# Reshaping a minibinder for a ProQ/FINO family protein

The target is a ProQ/FINO family protein from Morganellaceae, possibly a single domain of it: MRQSEKHKVIKALSDKYPNAISIEPHEIKPLTDKFEGELFFELGKVPKEFKHAIIISIKWYKTWPDYLRAVAFGEYKVNVHGHKITLPTIKEREDARSKLKELNAWSKRCETLFKVNMGRKDAANR

The starting design is a minibinder of 66 residues: MSPGRAELYAILFGFFPEEGRRFLAAMSPEQRRALAEEARERLEVDPSASEYVQDMLEELERLQEQ

Predicted starting complex, target first:
Amino acid sequence: MRQSEKHKVIKALSDKYPNAISIEPHEIKPLTDKFEGELFFELGKVPKEFKHAIIISIKWYKTWPDYLRAVAFGEYKVNVHGHKITLPTIKEREDARSKLKELNAWSKRCETLFKVNMGRKDAANR
Amino acid sequence: MSPGRAELYAILFGFFPEEGRRFLAAMSPEQRRALAEEARERLEVDPSASEYVQDMLEELERLQEQ
Repeated sequence: MRQSEKHKVIKALSDKYPNAISIEPHEIKPLTDKFEGELFFELGKVPKEFKHAIIISIKWYKTWPDYLRAVAFGEYKVNVHGHKITLPTIKEREDARSKLKELNAWSKRCETLFKVNMGRKDAANR
Repeated sequence: MSPGRAELYAILFGFFPEEGRRFLAAMSPEQRRALAEEARERLEVDPSASEYVQDMLEELERLQEQ
């Protein structure tokens, strides 16, 4: 699929699930590990090609710098209804930081905030 | 009960028209009527809705006439 086609799918998903998927940078949240499963359960039976296109588009969404920042800073993963379910793991947060560094999208300010946020999330997980 | 389903399906129908036609044909008449109502509502709320919504609605109406 072309990037423009994936964007159309993400935009349509953001209209249908506005509390979970967003094209607005400050509203982008991590998605639960079960998000696609819940999505397909609500959609019911659809062609495999439809499912594949949605999966590819959500995979691409998860590579967006704003999505990676939400993961790295430990924002709650949300379900299809936008309910906060679980935190990204420490490994997921570190992997997101590494991907942002590869993209030249990780500043010194990001690193400072990451260290403060990592300490806060450790305290919250007790 | 899910608003916005029509636009999602319409975009995907535009990408996979053969599979989309079979999918629509496999739906029950009640399911097709519900989807057609959602498509009409989408076009009323947003007349700039993609040509995909209009194309899917035309197929749904064709199937209802069988």

The site on the target combines nonpolar residues (Met1, Val9, Ala12, Leu13, Leu43, Val46, Pro47, Phe50, Ala53 and Ile54) with charged ones (Glu5, Lys8, Lys11, Asp15, Lys16, Lys45 and Glu49). Met1 and residues 45 to 47 lie in loops, and the rest in helices. The binder meets this surface mainly with its first two helices and the loop between them.

All structures here are computed, and each change in binding is a model's estimate of the interface, with nothing measured. Every step is compared with the working design, the best one found up to that point.

## Phe15Val

What happens when Phe15, in the binder's first helix, becomes valine?

The variant is predicted to bind far more weakly. Phenylalanine lies against the target's Met1 and Glu5, whereas valine reaches only Glu5, and the binder's Phe16 also loses touch with target Ala53. Valine is probably too short to cover this part of the site. Phe15 stays.

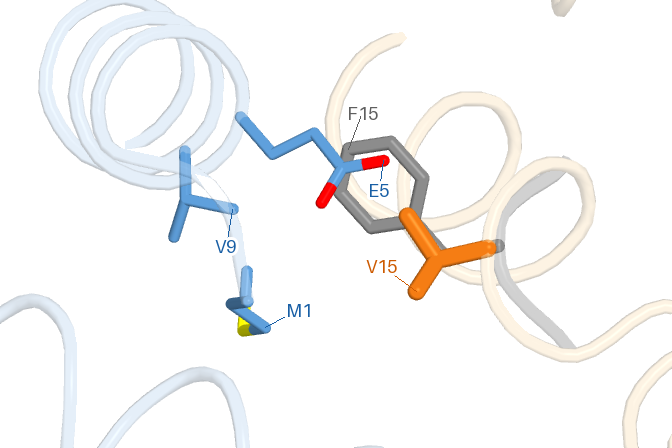
Phe15Val near target Met1, Glu5 and Val9, with the old side chain in gray, the new one in orange and target residues in blue. These views use one predicted model apiece and draw its polar contacts as dashes; some don't hold up in repeat predictions, and the text doesn't count them.

## Tyr52Lys

How does lysine fare in place of Tyr52, in the fourth helix?

Predicted binding is weaker. The tyrosine forms a hydrogen bond with the target's Lys8, while lysine finds no lasting partner, and binder Phe16 again parts from target Ala53. A positive side chain is likely a poor neighbor for the equally positive Lys8. The working design keeps its tyrosine.

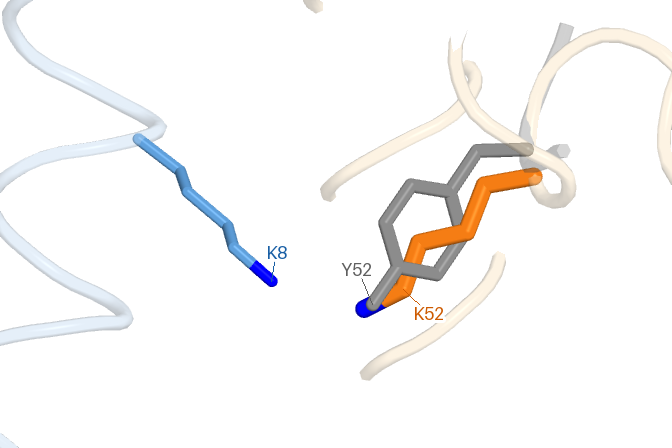
Tyr52Lys beside target Lys8.

## Glu19Ala

What comes of trimming Glu19, in the second helix, to alanine?

This version is predicted to bind more tightly. Glu19 presses against the target's Glu49, putting negative charges side by side. Alanine still touches Glu49 and also meets target Pro47, while the binder's Arg22 gains a salt bridge to Glu49. Relief of charge repulsion is a plausible cause, and Glu19Ala enters the working design.

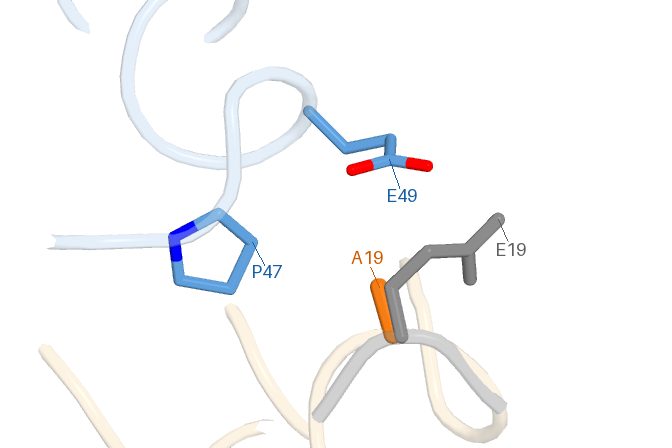
Glu19Ala with target Pro47 and Glu49.

## Gly4Glu, Phe16Glu and Glu58Ala

What is the joint effect of Gly4Glu near the binder's start, Phe16Glu in the loop after the first helix, and Glu58Ala in the fourth helix?

Together they give weaker predicted binding. Glu4 rests against target Asp15 and Lys16, where glycine only grazes Lys16. Glu16 retains the phenylalanine's contacts with target Glu49 and Phe50 but not Ala53, and binder Phe15 loses a contact with target Lys8. Position 58 stays clear of the target either way. The loss cannot be pinned on any one substitution, and the set is dropped.

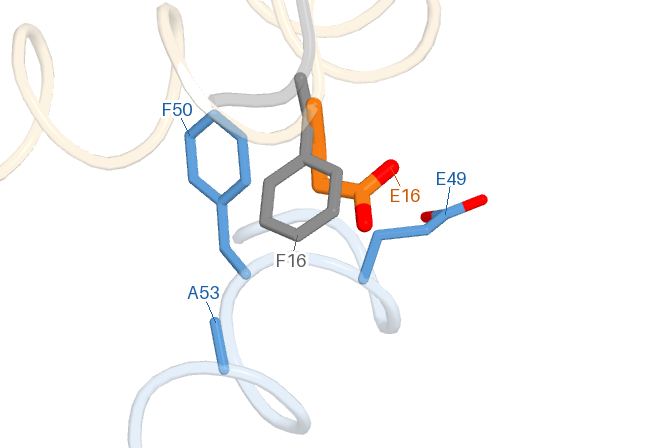
Phe16Glu with target Glu49, Phe50 and Ala53.

## Ser48Pro

Does a proline at loop position 48 make a difference?

Predicted binding stays about the same. Neither serine nor proline holds a contact with the target here, and a salt bridge between binder Arg42 and target Asp15 disappears at no evident cost. The loop seems to tolerate proline's rigid backbone, but with nothing gained, Ser48 remains.

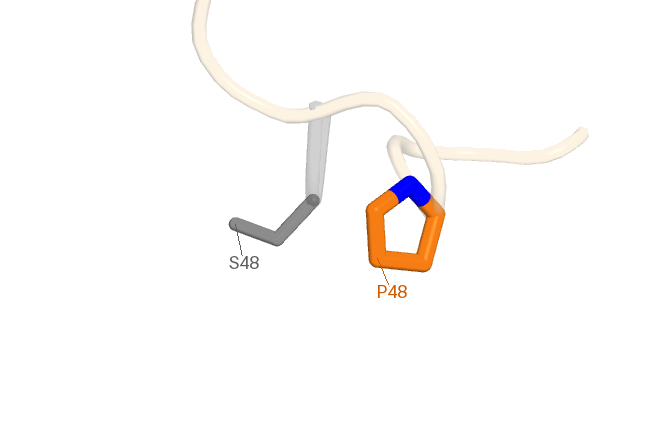
Ser48Pro, with no target residue near enough to be drawn.

## Ile11Val, Phe16Glu and Ala49Phe

What follows when Ile11Val in the first helix is combined with the loop substitutions Phe16Glu and Ala49Phe?

The combination is predicted to bind more tightly. Val11 keeps isoleucine's contact with target Lys8 and adds Val9, while Glu16 again gives up Ala53. Phe49 settles against the target's Lys8, Lys11 and Ala12, where alanine has no regular contact. Elsewhere, binder Arg5 leaves target Lys16, binder Tyr9 loses its hydrogen bond to the backbone of target Leu43, and binder Arg42 loses its salt bridge with target Asp15.

An aromatic ring can lie well along the hydrocarbon stems of lysines, so Phe49 may contribute, but no variant isolates it. Phe16Glu has now appeared in both a loss and a gain, leaving its own effect unknown. All three substitutions are carried forward.

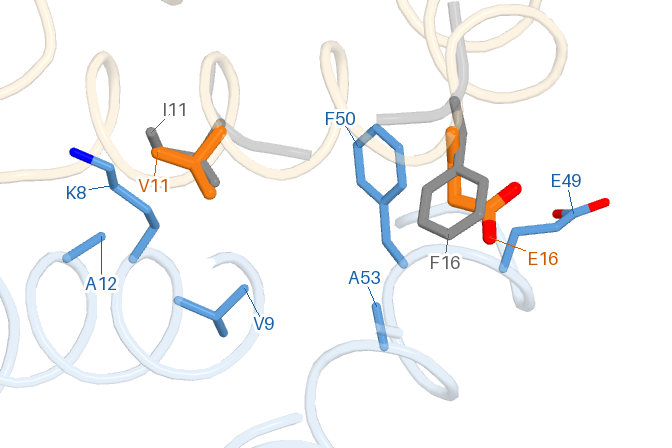
Phe16Glu and Ile11Val with target Lys8, Val9, Ala12, Glu49, Phe50 and Ala53.

## Glu7Lys

How does the design respond to reversing the charge of Glu7, in the first helix?

It is predicted to bind more weakly. The glutamate only brushes target Ala12, while lysine lies against target Asp15 and forms a salt bridge with it. The binder's Arg5 also gains contact with target Leu43 and a hydrogen bond to the backbone of target Glu42, but comes near the positive Lys16. That repulsion might offset the gains, though the contacts do not clearly explain the result. Glu7 is retained.

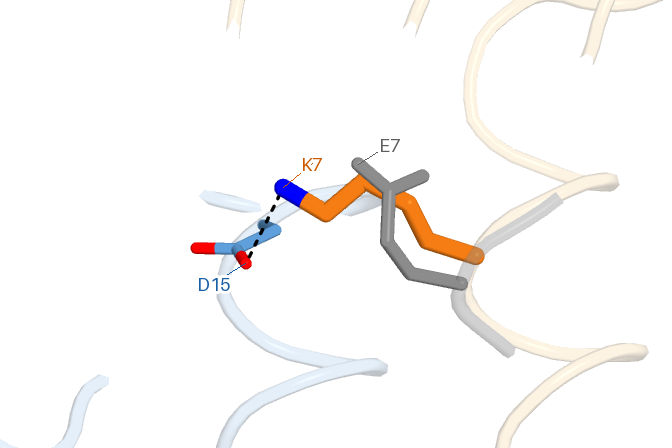
Glu7Lys beside target Asp15.

## Tyr9Leu

What does leucine do in place of Tyr9, also in the first helix?

There is little change in predicted binding. By now the tyrosine only skims the target's Leu43, Val46 and Phe50, and leucine makes a firmer contact with Phe50 alone. Either side chain appears to suit this nonpolar patch, and Tyr9 stays.

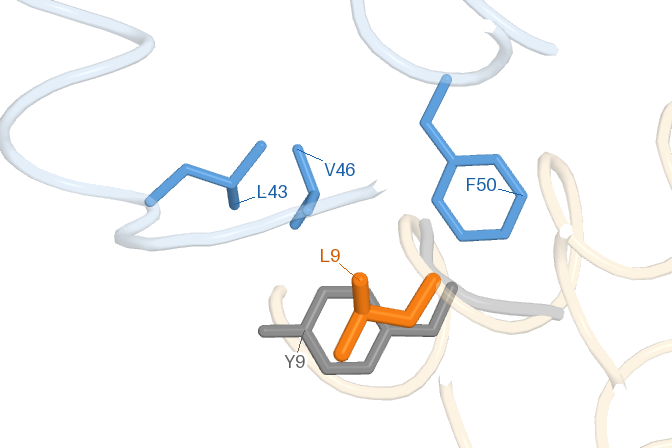
Tyr9Leu with target Leu43, Val46 and Phe50.

## Tyr9Gly, Leu12Met and Tyr52Asp

What happens with Tyr9Gly and Leu12Met in the first helix, plus Tyr52Asp in the fourth?

Predicted binding is much weaker, and the model cannot place the binder reliably, so the new contacts are unknown. In the working design, Tyr9 borders the nonpolar patch, Leu12 sits against target Phe50 and Ile54, and Tyr52 touches target Lys8. Glycine may loosen the helix and methionine may fit less well than leucine, but this step cannot separate the causes. None of the three is kept.

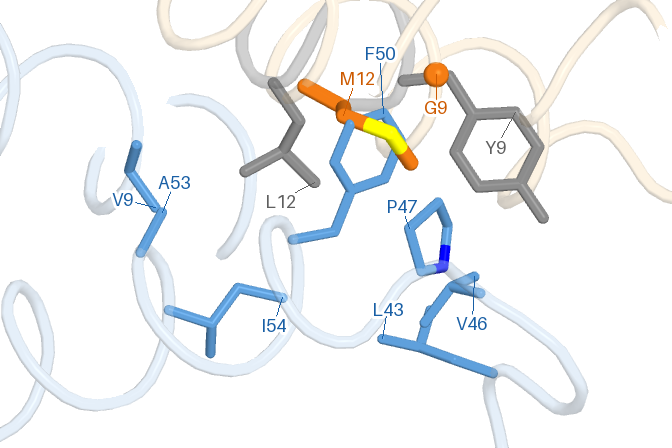
Leu12Met and Tyr9Gly, overlaid on the earlier design's pose, near target Leu43, Val46, Phe50 and Ile54.

## Arg22Lys

What changes if Arg22, in the second helix, becomes lysine?

The variant is predicted to bind about as tightly as before. Arginine's salt bridge with target Glu49 is lost, and lysine forms nothing lasting in its place. This suggests that the bridge adds little, and that the earlier gain from Glu19Ala owes more to the change at position 19 itself. Arg22 is left in place.

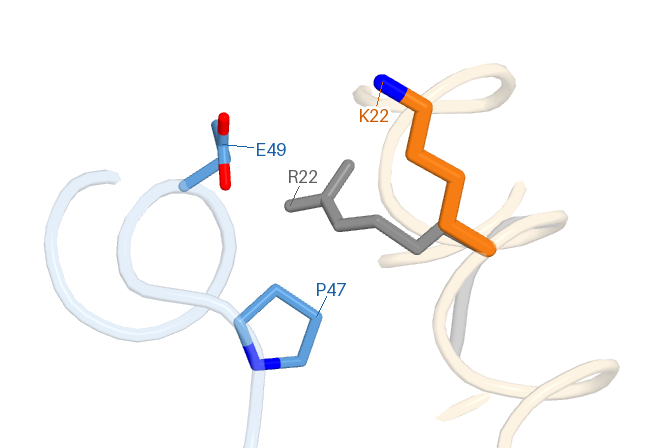
Arg22Lys near target Pro47 and Glu49.

## Gly20Ala

What is the effect of adding a methyl group at Gly20, in the second helix?

Binding is predicted to weaken. Glycine just grazes target Phe50, whereas alanine presses against it, and binder Glu7 moves close to the likewise negative Asp15 of the target. Alanine usually stabilizes a helix better than glycine, but here its methyl group may crowd Phe50 and shift the binder. Gly20 stays.

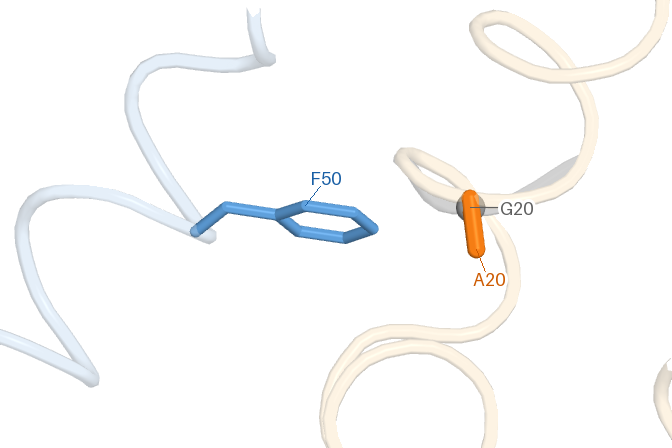
Gly20Ala beside target Phe50.

## Leu8Glu

How does glutamate fare at position 8 of the first helix?

The design is predicted to bind far more weakly, and no trustworthy model of the complex emerges. Leu8 nestles among the target's Ala12, Leu13 and Leu43. A charged group there would have to shed water with little in return, which probably explains the loss. The leucine is kept.

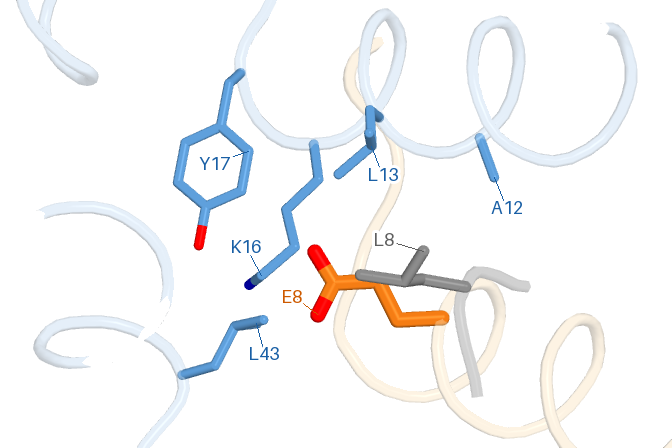
Leu8Glu, overlaid on the earlier design's pose, with target Ala12, Leu13, Lys16, Tyr17 and Leu43.

## Phe15Ile

What happens when position 15, in the first helix, takes isoleucine?

Tighter binding is predicted. Phenylalanine now touches the target's Met1, Glu5, Lys8 and Val9, while isoleucine keeps only Met1 and Glu5. Elsewhere, the backbone of binder Ser48 gains a hydrogen bond to target Lys8.

Isoleucine is one carbon larger than valine and preserves the Met1 contact that valine loses. The position may therefore need reach more than an aromatic ring, although the two substitutions are made in different working designs. Phe15Ile is adopted.

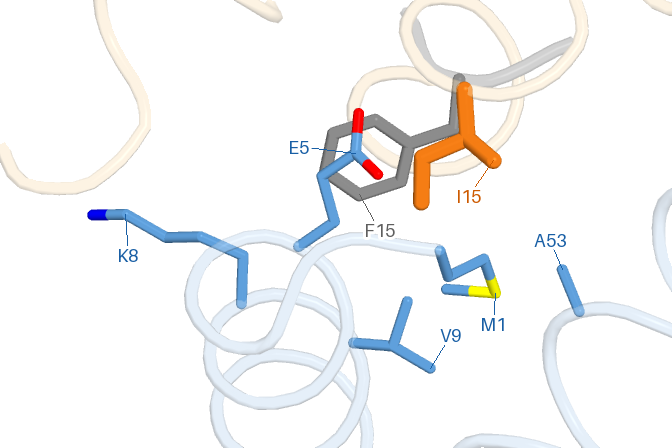
Phe15Ile with target Met1, Glu5, Lys8 and Val9.

## Tyr52Asp

What does Tyr52Asp do on its own in the fourth helix?

It leaves predicted binding essentially level. Aspartate replaces the tyrosine's contact with target Lys8 by a salt bridge, while the hydrogen bond from the binder's Ser48 backbone to Lys8 is lost, perhaps an even trade. The result also points toward Tyr9Gly or Leu12Met as the source of the earlier large loss. Tyr52 remains.

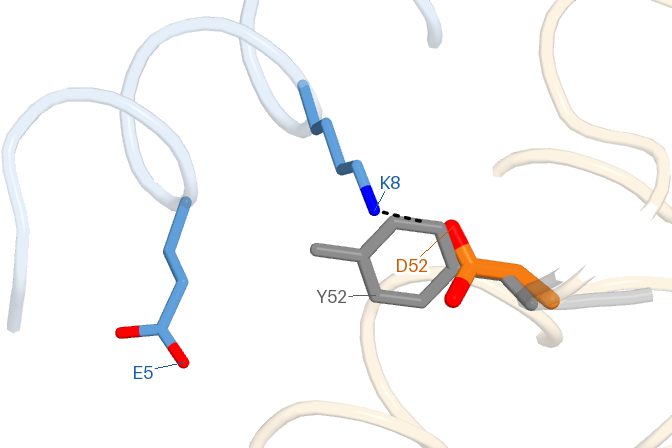
Tyr52Asp near target Glu5 and Lys8.

## Ser48Glu

What comes of placing glutamate at loop position 48?

The variant is predicted to bind much more weakly, with no dependable placement on the target. Ser48 now bonds to target Lys8 through its backbone, but Tyr52Asp loses that bond harmlessly, and target Lys8 and Lys11 might be expected to welcome a negative charge. The contacts leave this result unexplained. Proline's earlier tolerance here predates Phe49, so the loop may have become more sensitive since. Ser48 stays.

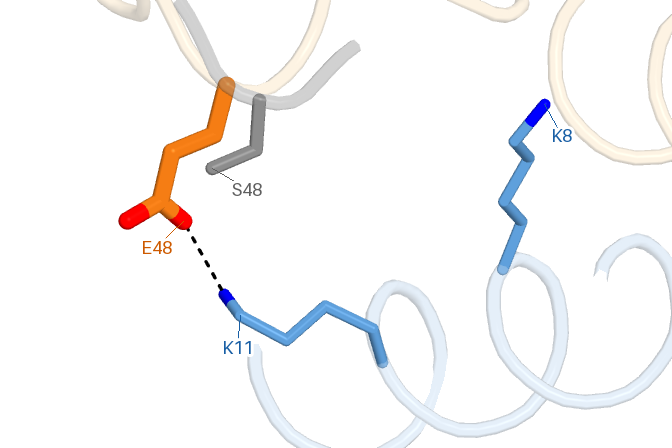
Ser48Glu, overlaid on the earlier design's pose, near target Lys8 and Lys11.

## Gly4Glu, Tyr9Leu and Tyr52Asp

How do Gly4Glu near the binder's start, Tyr9Leu in the first helix and Tyr52Asp in the fourth behave together?

Predicted binding hardly moves. Glu4 lies against target Asp15 and Lys16, which glycine only brushes, Leu9 meets target Phe50, and Asp52 forms a salt bridge with target Lys8. The binder's Glu7 and Arg42 also gain contacts with Asp15. Against this, binder Ser2 and Ser48 lose their hydrogen bonds to target Lys16 and Lys8, and binder Phe23 leaves Phe50. The gains and losses appear to cancel, and the working design is unchanged.

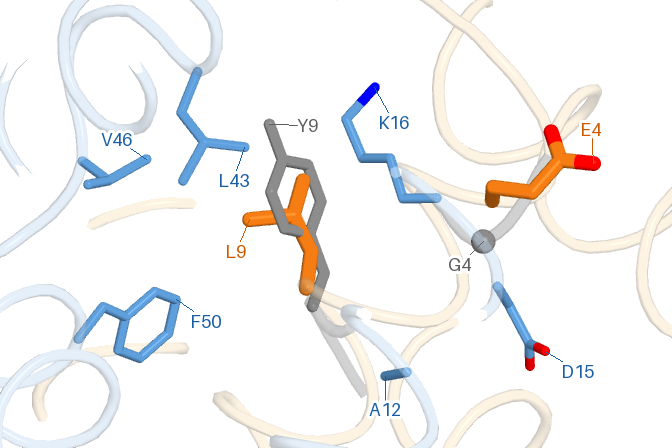
Gly4Glu and Tyr9Leu with target Asp15, Lys16, Leu43, Val46 and Phe50.

## The resulting design

The best design carries Ile11Val, Phe15Ile, Phe16Glu, Glu19Ala and Ala49Phe. It is predicted to bind far more tightly than the starting design, and its interface is modelled with confidence.

Its sequence is: MSPGRAELYAVLFGIEPEAGRRFLAAMSPEQRRALAEEARERLEVDPSFSEYVQDMLEELERLQEQ

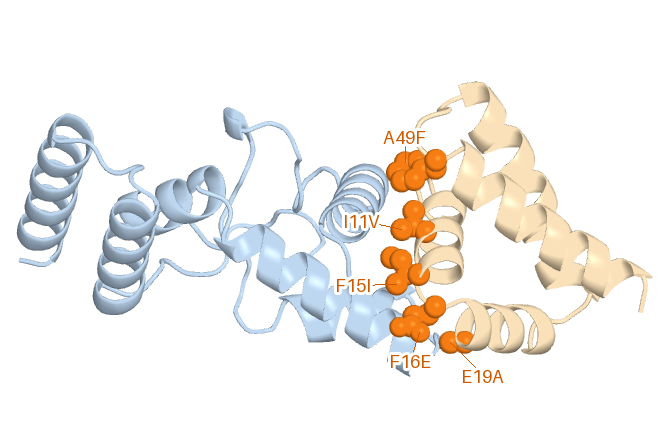
The whole final complex, with the target in pale blue, the binder in pale orange and the side chains that differ from the start as orange spheres.

## What does this target want from a binder?

The predictions favor a nonpolar center. Binder Leu8 covers target Ala12, Leu13 and Leu43, Leu12 covers Phe50 and Ile54, and Phe23 covers Val46, Pro47 and Phe50, although only Leu8 is tested alone. Position 15 does best with a nonpolar side chain that reaches target Met1, with isoleucine preferred to phenylalanine. Small residues suit the second helix: alanine at 19, beside target Pro47 and Glu49, and glycine at 20, against Phe50. Position 9 accepts tyrosine or leucine.

Around target Lys8, the predictions support Val11 and Phe49, though only as a group with Glu16, along with serine at 48 and tyrosine or aspartate at 52. They argue against glutamate at binder positions 8, 19 and 48, lysine at 7 and 52, valine at 15 and alanine at 20. New salt bridges bring no predicted gain in themselves, so the models favor well-fitted nonpolar contacts and the removal of repulsion near target Glu49 over additional charge pairs.